# Designing a minibinder against relaxosome protein TraY

The binder covered a largely helical surface of relaxosome protein TraY from Flavobacterium sp., together with the loop that ends the target chain. This surface mixes aromatic and aliphatic side chains with scattered charges. All structures and binding effects described here were computed, not measured.

Target sequence: MKSVILNLRISLELKNALINEANQSGKNLSDNARDILINHCHTLKKTDSILGSEMYNTDEFIFLFAWIMEKRRYQNDDNEIGVLNYLKNVTYKVINDENFPEYLREEFGKVHFDLKRYIKNFGSLNNSFDFCDPHNGNNFDYSGLLEYISTKAFENKLYL

Starting design, an 84-residue minibinder: GSARRAAARALLRETPDGRELLDALARYYDSDDPAERAEARAEILRLMRRLRKTLEGRVDIWIAKRVVGLQEFEEDFDRDEALQ

Predicted structure:
């Protein structure tokens, strides 16, 4: 395996911190620094390629999730139209992602439809989201969403 | 990215379990004391064992993995569970 030299300018404070960590680990400075960089690259690879390979693990999906949960607690009108358009696009991706079960894609269809309608009527009196209304007999299945997330996040844990 | 993660962190603060997890992770990442970091690490692993037994706790873990650095403890957790 071919190796190369990496030259970096770092603060004295950072150098001393790296030396202290290396001493605590029984390593020389170069080995400790190399291990830190290797671990960081593995962490980035795991975060970006493995955890984010499916839609449910993306930053855009977790933001949509947080927004949906917020609307369950209370409906407010302080969402910006740019944010709503972004969320509309995310729901569209979910609806068309066959990695999600059909029942859940149908539920996100409710959110997508509401976002389209709300954006069209932006600023109008009586404009509200139906998907999160507890009096709506066809509201979003929050329990189904939470069950999916809890199951999916742990589906590969063989020793439960 | 940052604003989206902030929204998800705020969701964790809405429950006692989510706040407990956030506090333990903050202790770990903010401390320079090896003994404090070891205690916080042990607490994080204990919290993960408790939280994964409930639907809500598993959702808290899922959020924290993405937005507050819990992902770095998942390998340690899986290893400890395999040894039982």
């Amino acid at each position: 395996m071919k190796s190369v030299i990496l030259n970096l300018r770092i603060s004295l404070e950072l150098k001393n911190a790296l030396i202290n960590e290396a001493n605590q680990s029984g390593k020389n400075l170069s080995d400790n620094a190399r291990d830190i960089l290797i671990n960081h690259c593995h962490t980035l690879k795991k975060t970006d390629s493995i955890l984010g390979s499916e839609m449910y693990n993306t930053d855009e999906f977790i933001f949509l999730f947080a927004w949906i949960m917020e609307k369950r607690r209370y409906q407010n009108d302080d969402n910006e139209i740019g944010v709503l358009n972004y969320l509309k696009n995310v729901t569209y991706k979910v609806i068309n992602d066959e990695n999600f079960p059909e029942y859940l894609r149908e539920e996100f269809g409710k959110v997508h439809f509401d976002l389209k309608r709300y954006i069209k009527n932006f600023g109008s009196l009586n404009n509200s989201f139906d998907f999160c209304d507890p009096h709506n007999g066809n509201n979003f299945d929050y329990s189904g969403l939470l069950e999916y997330i809890s199951t999916k996040a742990f589906e590969n844990k063989l020793y439960l | 990215g940052s604003a989206r993660r902030a929204a998800a962190r705020a969701l964790l603060r809405e429950t006692p379990d989510g706040r407990e997890l956030l506090d333990a992770l903050a202790r770990y990442y903010d401390s320079d004391d090896p003994a404090e970091r070891a205690e916080a690490r042990a607490e994080i692993l204990r919290l993960m064992r408790r939280l994964r037994k409930t639907l809500e706790g598993r959702v808290d873990i899922w959020i924290a993995k993405r937005v507050v650095g819990l992902q770095e403890f998942e390998e340690d957790f899986d290893r400890d569970e395999a040894l039982q």

Each trial changed the running best, which was initially the starting design.

## Trial 1: Position 55

Phenylalanine was put in place of Leu55, which lay in binder helix 4 against the target's Leu146 and Glu147. The variant was predicted to bind worse. The ring touched Glu147 and Ser150 but left Leu146, and binder Trp62 lost its hydrogen bond to target Asn57. An aromatic ring probably fitted less well than an aliphatic chain.

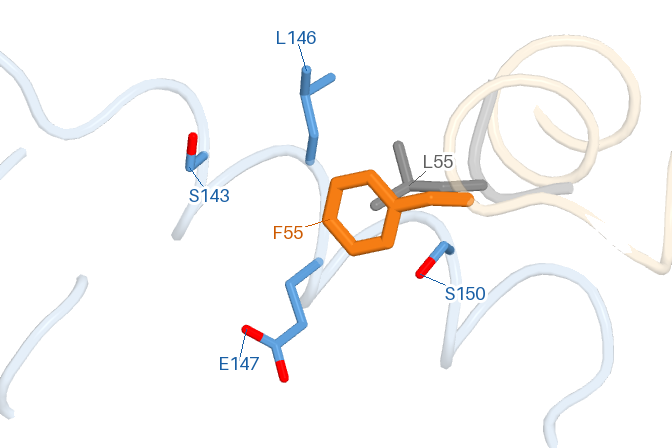
Phe55 near target Leu146, Glu147 and Ser150, with the old side chain gray, the new one orange and target residues blue. The close-ups each come from a single predicted structure, whose polar contacts are dashed; the description keeps to bonds found in a majority of the models.

## Trial 2: Positions 58 and 59

Helix 4 received tyrosine in place of Arg58, which touched target Ser150 and Phe154, and phenylalanine in place of Val59, which touched target Phe65, Leu146 and Ile149. Predicted binding was greatly reduced, and no reliable complex emerged. Crowding was plausible, but neither ring could be blamed alone.

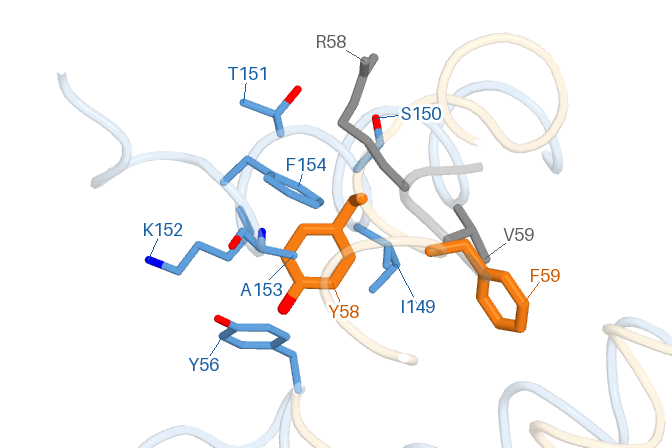
Tyr58 and Phe59, overlaid on the earlier pose, near target Ile149, Ser150 and Phe154.

## Trial 3: Positions 55 and 74

Proline was put in place of Leu55, the neighbor of target Leu146 and Glu147, and phenylalanine in place of Glu74, which formed a salt bridge from helix 5 to target Lys157. The pair was predicted to impair binding severely. Pro55 only grazed target Ser150, and Phe74 found no stable partner. Lost packing, helix distortion by proline and the missing salt bridge could all have contributed.

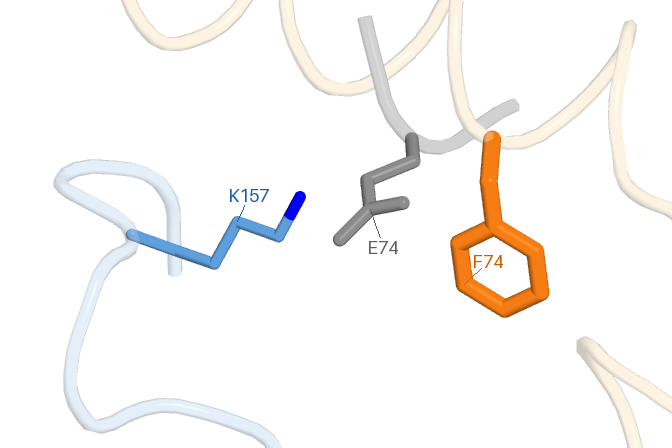
Phe74 near target Lys157.

## Trial 4: Position 78

Proline went in place of Asp78 in helix 5, which formed a salt bridge with target Lys157 and a hydrogen bond with target Tyr159. This design was predicted to bind far worse, with no dependable placement. Proline could supply neither interaction and may also have disrupted the helix.

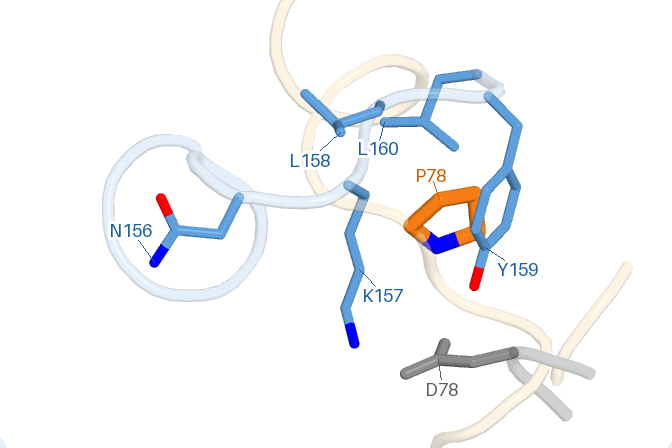
Pro78, overlaid on the earlier pose, near target Lys157 and Tyr159.

## Trial 5: Positions 14 and 62

This trial combined phenylalanine in place of Glu14, which met target Arg73 from helix 1, with tyrosine in place of Trp62 in helix 4. The tryptophan nestled among target Tyr56, Phe61, Ile62, Phe65, Ile149 and Ala153 and hydrogen-bonded to Asn57. Predicted binding was sharply reduced. No trustworthy complex formed, and this trial alone could not separate the two changes.

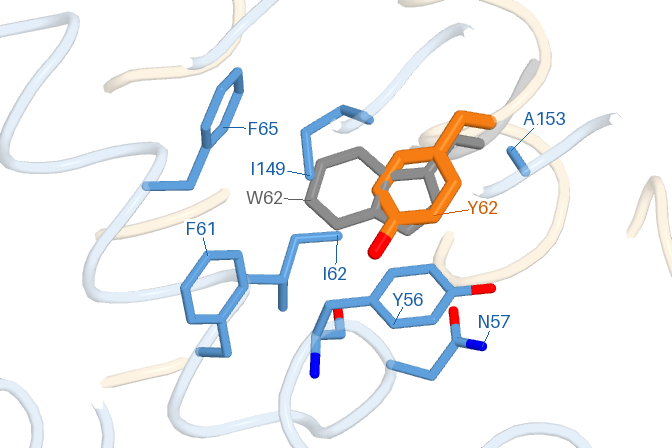
Tyr62, overlaid on the earlier pose, among target Tyr56, Phe61, Ile62 and Ile149.

## Trial 6: Position 66

Tyrosine was put in place of Arg66 in helix 4. The arginine touched target Ile62, hydrogen-bonded to the backbone of Asn57 and formed a salt bridge with Asp59. The change was predicted to impair binding greatly and left the binder's placement uncertain. A rigid, neutral ring probably suited this polar edge less than a flexible, positive chain.

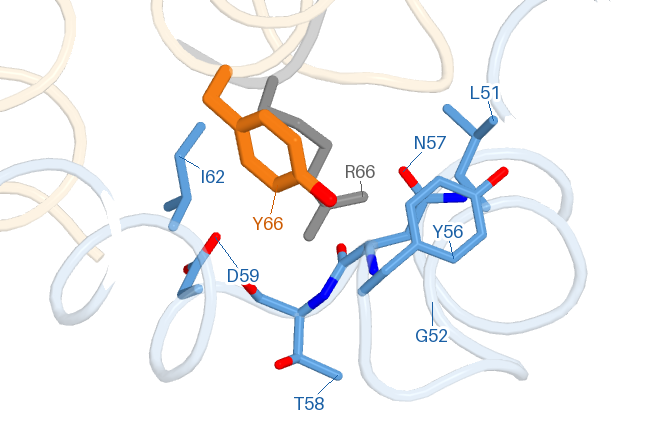
Tyr66, overlaid on the earlier pose, near target Asn57, Asp59 and Ile62.

## Trial 7: Positions 8 and 74

The changes were leucine in place of Ala8, which brushed target Ile62 and Ala66 from helix 1, and aspartate in place of Glu74, the partner of target Lys157. The variant was predicted to bind much worse and had no reliable pose. Leucine may have lacked room, although the shorter acid could not yet be excluded as a cause.

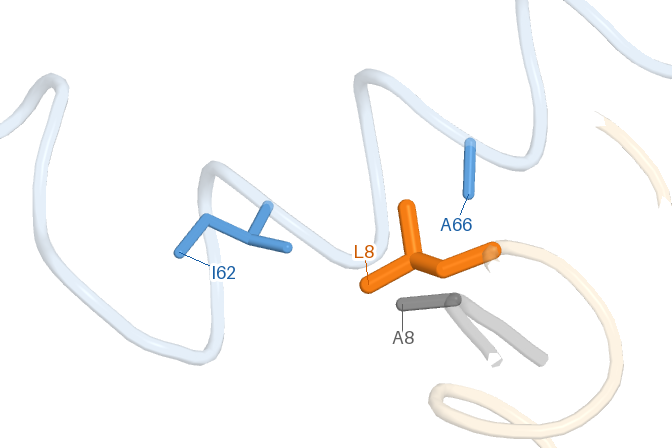
Leu8 near target Ile62 and Ala66.

## Trial 8: Position 66

Lysine was put in place of Arg66, which engaged target Asn57, Asp59 and Ile62. Predicted binding was essentially unchanged, and the running best stood. Lysine touched Ile62 and hydrogen-bonded to Asn57 but made no salt bridge, while binder Trp62 lost its own bond to Asn57. A flexible, positive hydrogen-bond donor apparently sufficed here.

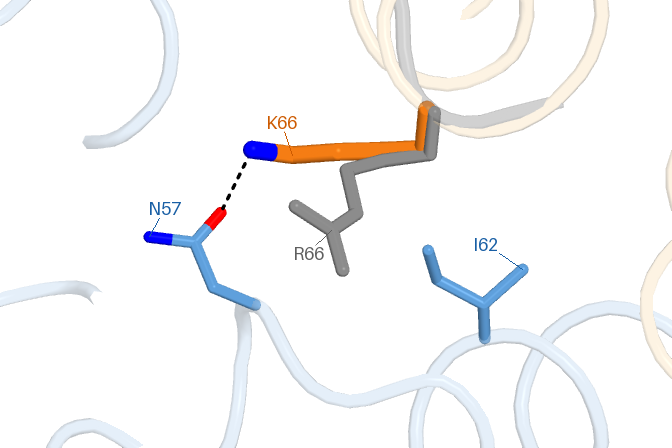
Lys66 near target Asn57 and Ile62, with the old binder overlaid on the new pose.

## Trial 9: Position 62

Tyrosine in place of Trp62, in the target's hydrophobic pocket around Ile62 and Ile149, was now tried alone. The change was predicted to improve binding and entered the running best. Tyr62 hydrogen-bonded to the backbone of target Tyr56 and rested against Ile62, Ile149, Lys152 and Ala153. Binder Arg58 and Ile61 also gained contact with Ala153, suggesting that the smaller ring let helix 4 settle differently. In hindsight, Phe14 was the likely liability in trial 5.

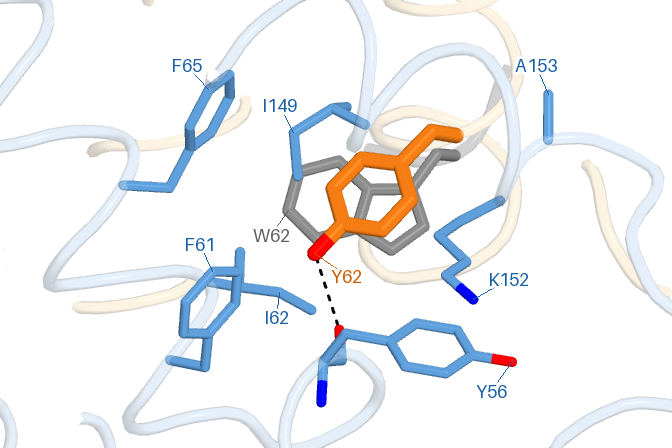
Tyr62 among target Tyr56, Ile62, Ile149, Lys152 and Ala153.

## Trial 10: Positions 11 and 66

Methionine went in place of both Leu11, which lay against target Phe65, Ala66 and Met69 from helix 1, and Arg66, which touched target Ile62 and hydrogen-bonded to Asn57. Together they were predicted to impair binding severely, yielding no dependable complex. Losing the charged donor at binder position 66 was one plausible cause, and altered packing at position 11 another.

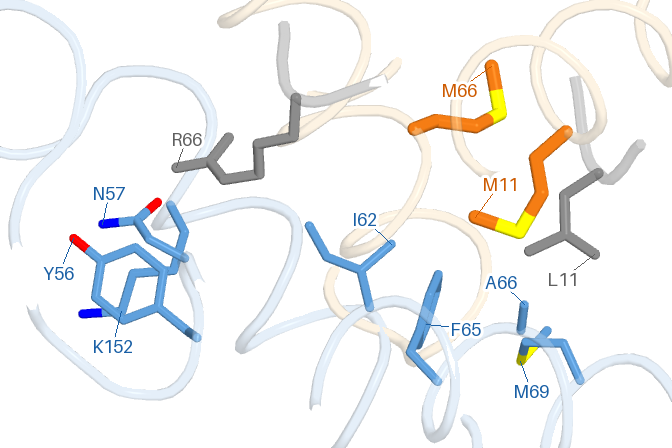
Met11 and Met66, overlaid on the earlier pose, near target Asn57, Ile62, Phe65 and Met69.

## Trial 11: Positions 4 and 62

Lysine was put in place of Arg4, which touched target Phe63 and hydrogen-bonded to Tyr86 from helix 1, and leucine in place of Tyr62, which bonded to the target's Tyr56 backbone. Predicted binding was greatly reduced, with no credible pose. Leucine lacked the ring and hydroxyl, and lysine lacked arginine's flat guanidinium group, so either might have mattered.

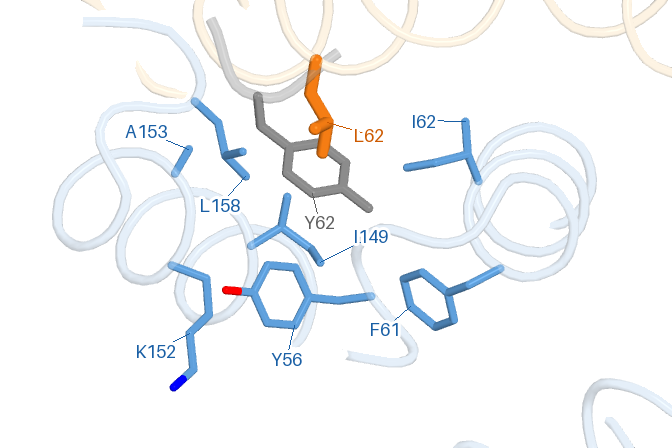
Leu62 among target Tyr56, Ile62, Ile149 and Ala153.

## Trial 12: Position 58

Isoleucine went in place of Arg58, which now lay against target Ser150 and Ala153. The binder was predicted to bind far worse and could not be placed reliably. A short, branched side chain probably could not lie along this surface as arginine did, with its charge exposed to water.

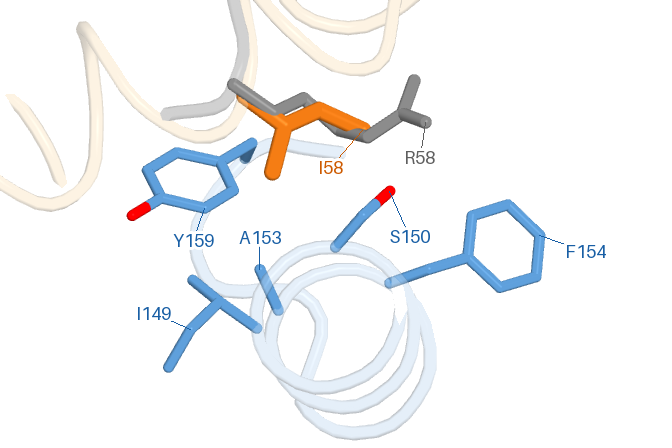
Ile58 near target Ser150, Ala153 and Phe154.

## Trial 13: Position 71

Aspartate was put in place of Gln71, a helix 5 residue with no persistent target contact. Predicted binding was strongly reduced. Asp71 found no partner either, although helix 4 shifted its contacts, with binder Val59 trading target Ile149 and Ser150 for Phe65. The contacts did not explain so large a loss.

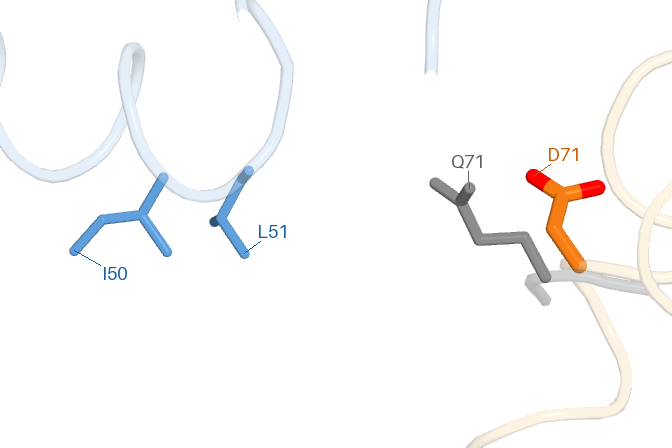
Asp71 with target Ile50 and Leu51.

## Trial 14: Positions 55 and 71

Isoleucine in place of Leu55, which touched target Leu146 and Glu147, was paired with asparagine in place of the unengaged Gln71. Predicted binding was about the same, and neither change was kept. Ile55 retained Leu146 and reached Ser150, while Asn71 remained without a partner. Tolerance of asparagine suggested that charge, more than length, had been aspartate's problem.

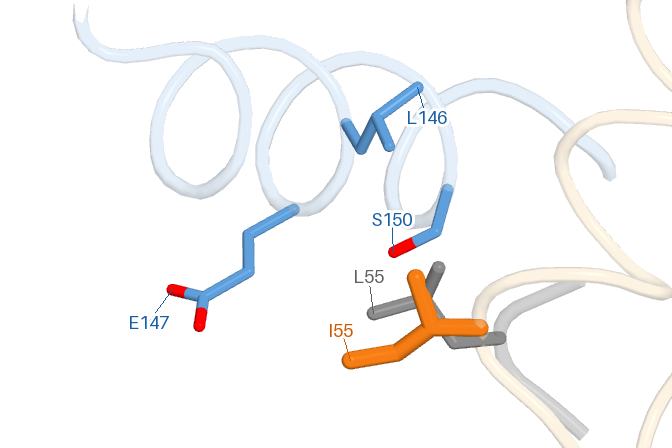
Ile55 near target Leu146, Glu147 and Ser150.

## Trial 15: Positions 74 and 75

Helix 5 received aspartate in place of Glu74, the salt-bridge partner of target Lys157, and arginine in place of Glu75, which had no lasting contact. The variant was predicted to bind better and became the running best. Asp74 still touched Lys157 but exchanged the salt bridge for a hydrogen bond to the backbone of target Leu158. Arg75 lay against target Tyr159, which binder Glu81 no longer touched, and bonded to the Leu160 backbone. The pair probably held the target's tail more firmly, though neither change could be credited alone. Aspartate's acceptability here also cast suspicion on Leu8 in trial 7.

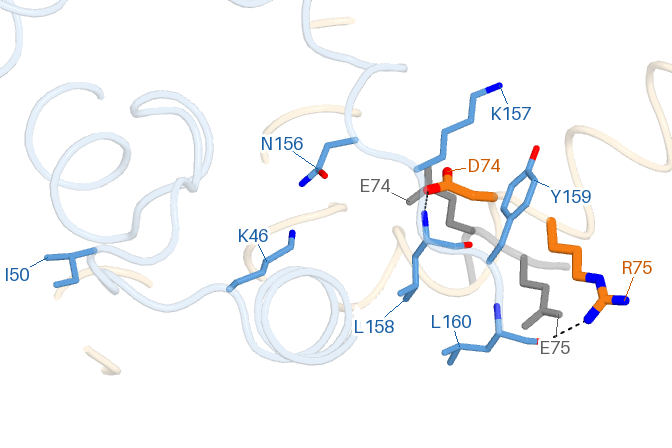
Asp74 and Arg75 beside target Lys157, Leu158, Tyr159 and Leu160.

## Trial 16: Position 72

Aspartate was put in place of Glu72, which grazed target Leu158 from helix 5. Predicted binding was practically unchanged, so the change was not adopted. Asp72 made no lasting contact, consistent with a peripheral position where either acid served.

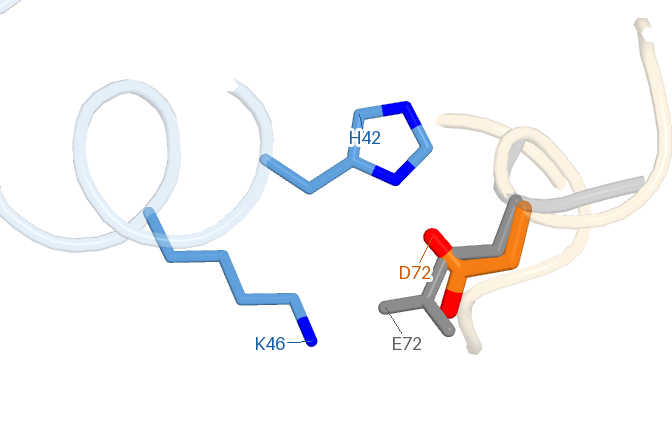
Asp72 with target His42 and Lys46, with the old binder overlaid on the new pose.

## What the target asks of a binder

The overall best design came from trial 15 and carried Tyr62, Asp74 and Arg75. It was predicted to bind far better than the starting design, with a confidently modelled interface.

Final sequence: GSARRAAARALLRETPDGRELLDALARYYDSDDPAERAEARAEILRLMRRLRKTLEGRVDIYIAKRVVGLQEFDRDFDRDEALQ

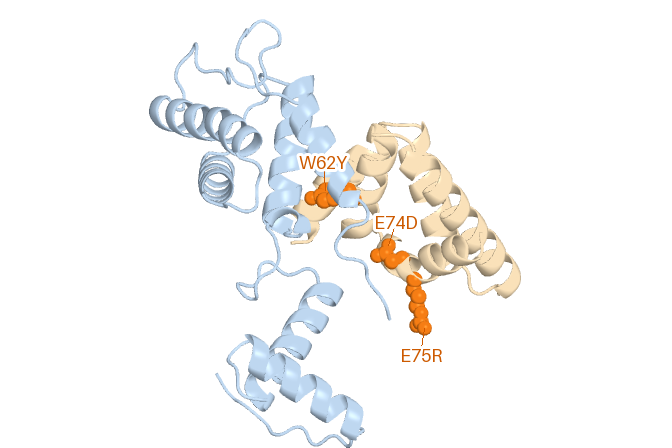
The final complex, with the target pale blue, the binder pale orange and the changed side chains as orange spheres.

In binder helix 4, the predictions favored tyrosine at position 62, combining hydrophobic packing with a bond to the target's Tyr56 backbone. They also favored leucine or isoleucine at 55, arginine at 58, and arginine or lysine at 66. Binder Val59 supplied further packing against target Leu146 and Ile149.

In helix 5, they favored Asp74 and Arg75 together, bonding to the backbone of the target's tail, with Asp78 engaging target Lys157 and Tyr159. Helix 1 contributed Arg4 against target Phe63 and Tyr86, Leu11 on the hydrophobic patch around Phe65, and Glu14 paired with Arg73, although these binder positions were varied only alongside others.

The predictions argued against phenylalanine at binder position 55, isoleucine at 58, tyrosine at 66, aspartate at 71 and proline at 78. Less directly, they also disfavored leucine at 8 and phenylalanine at 14.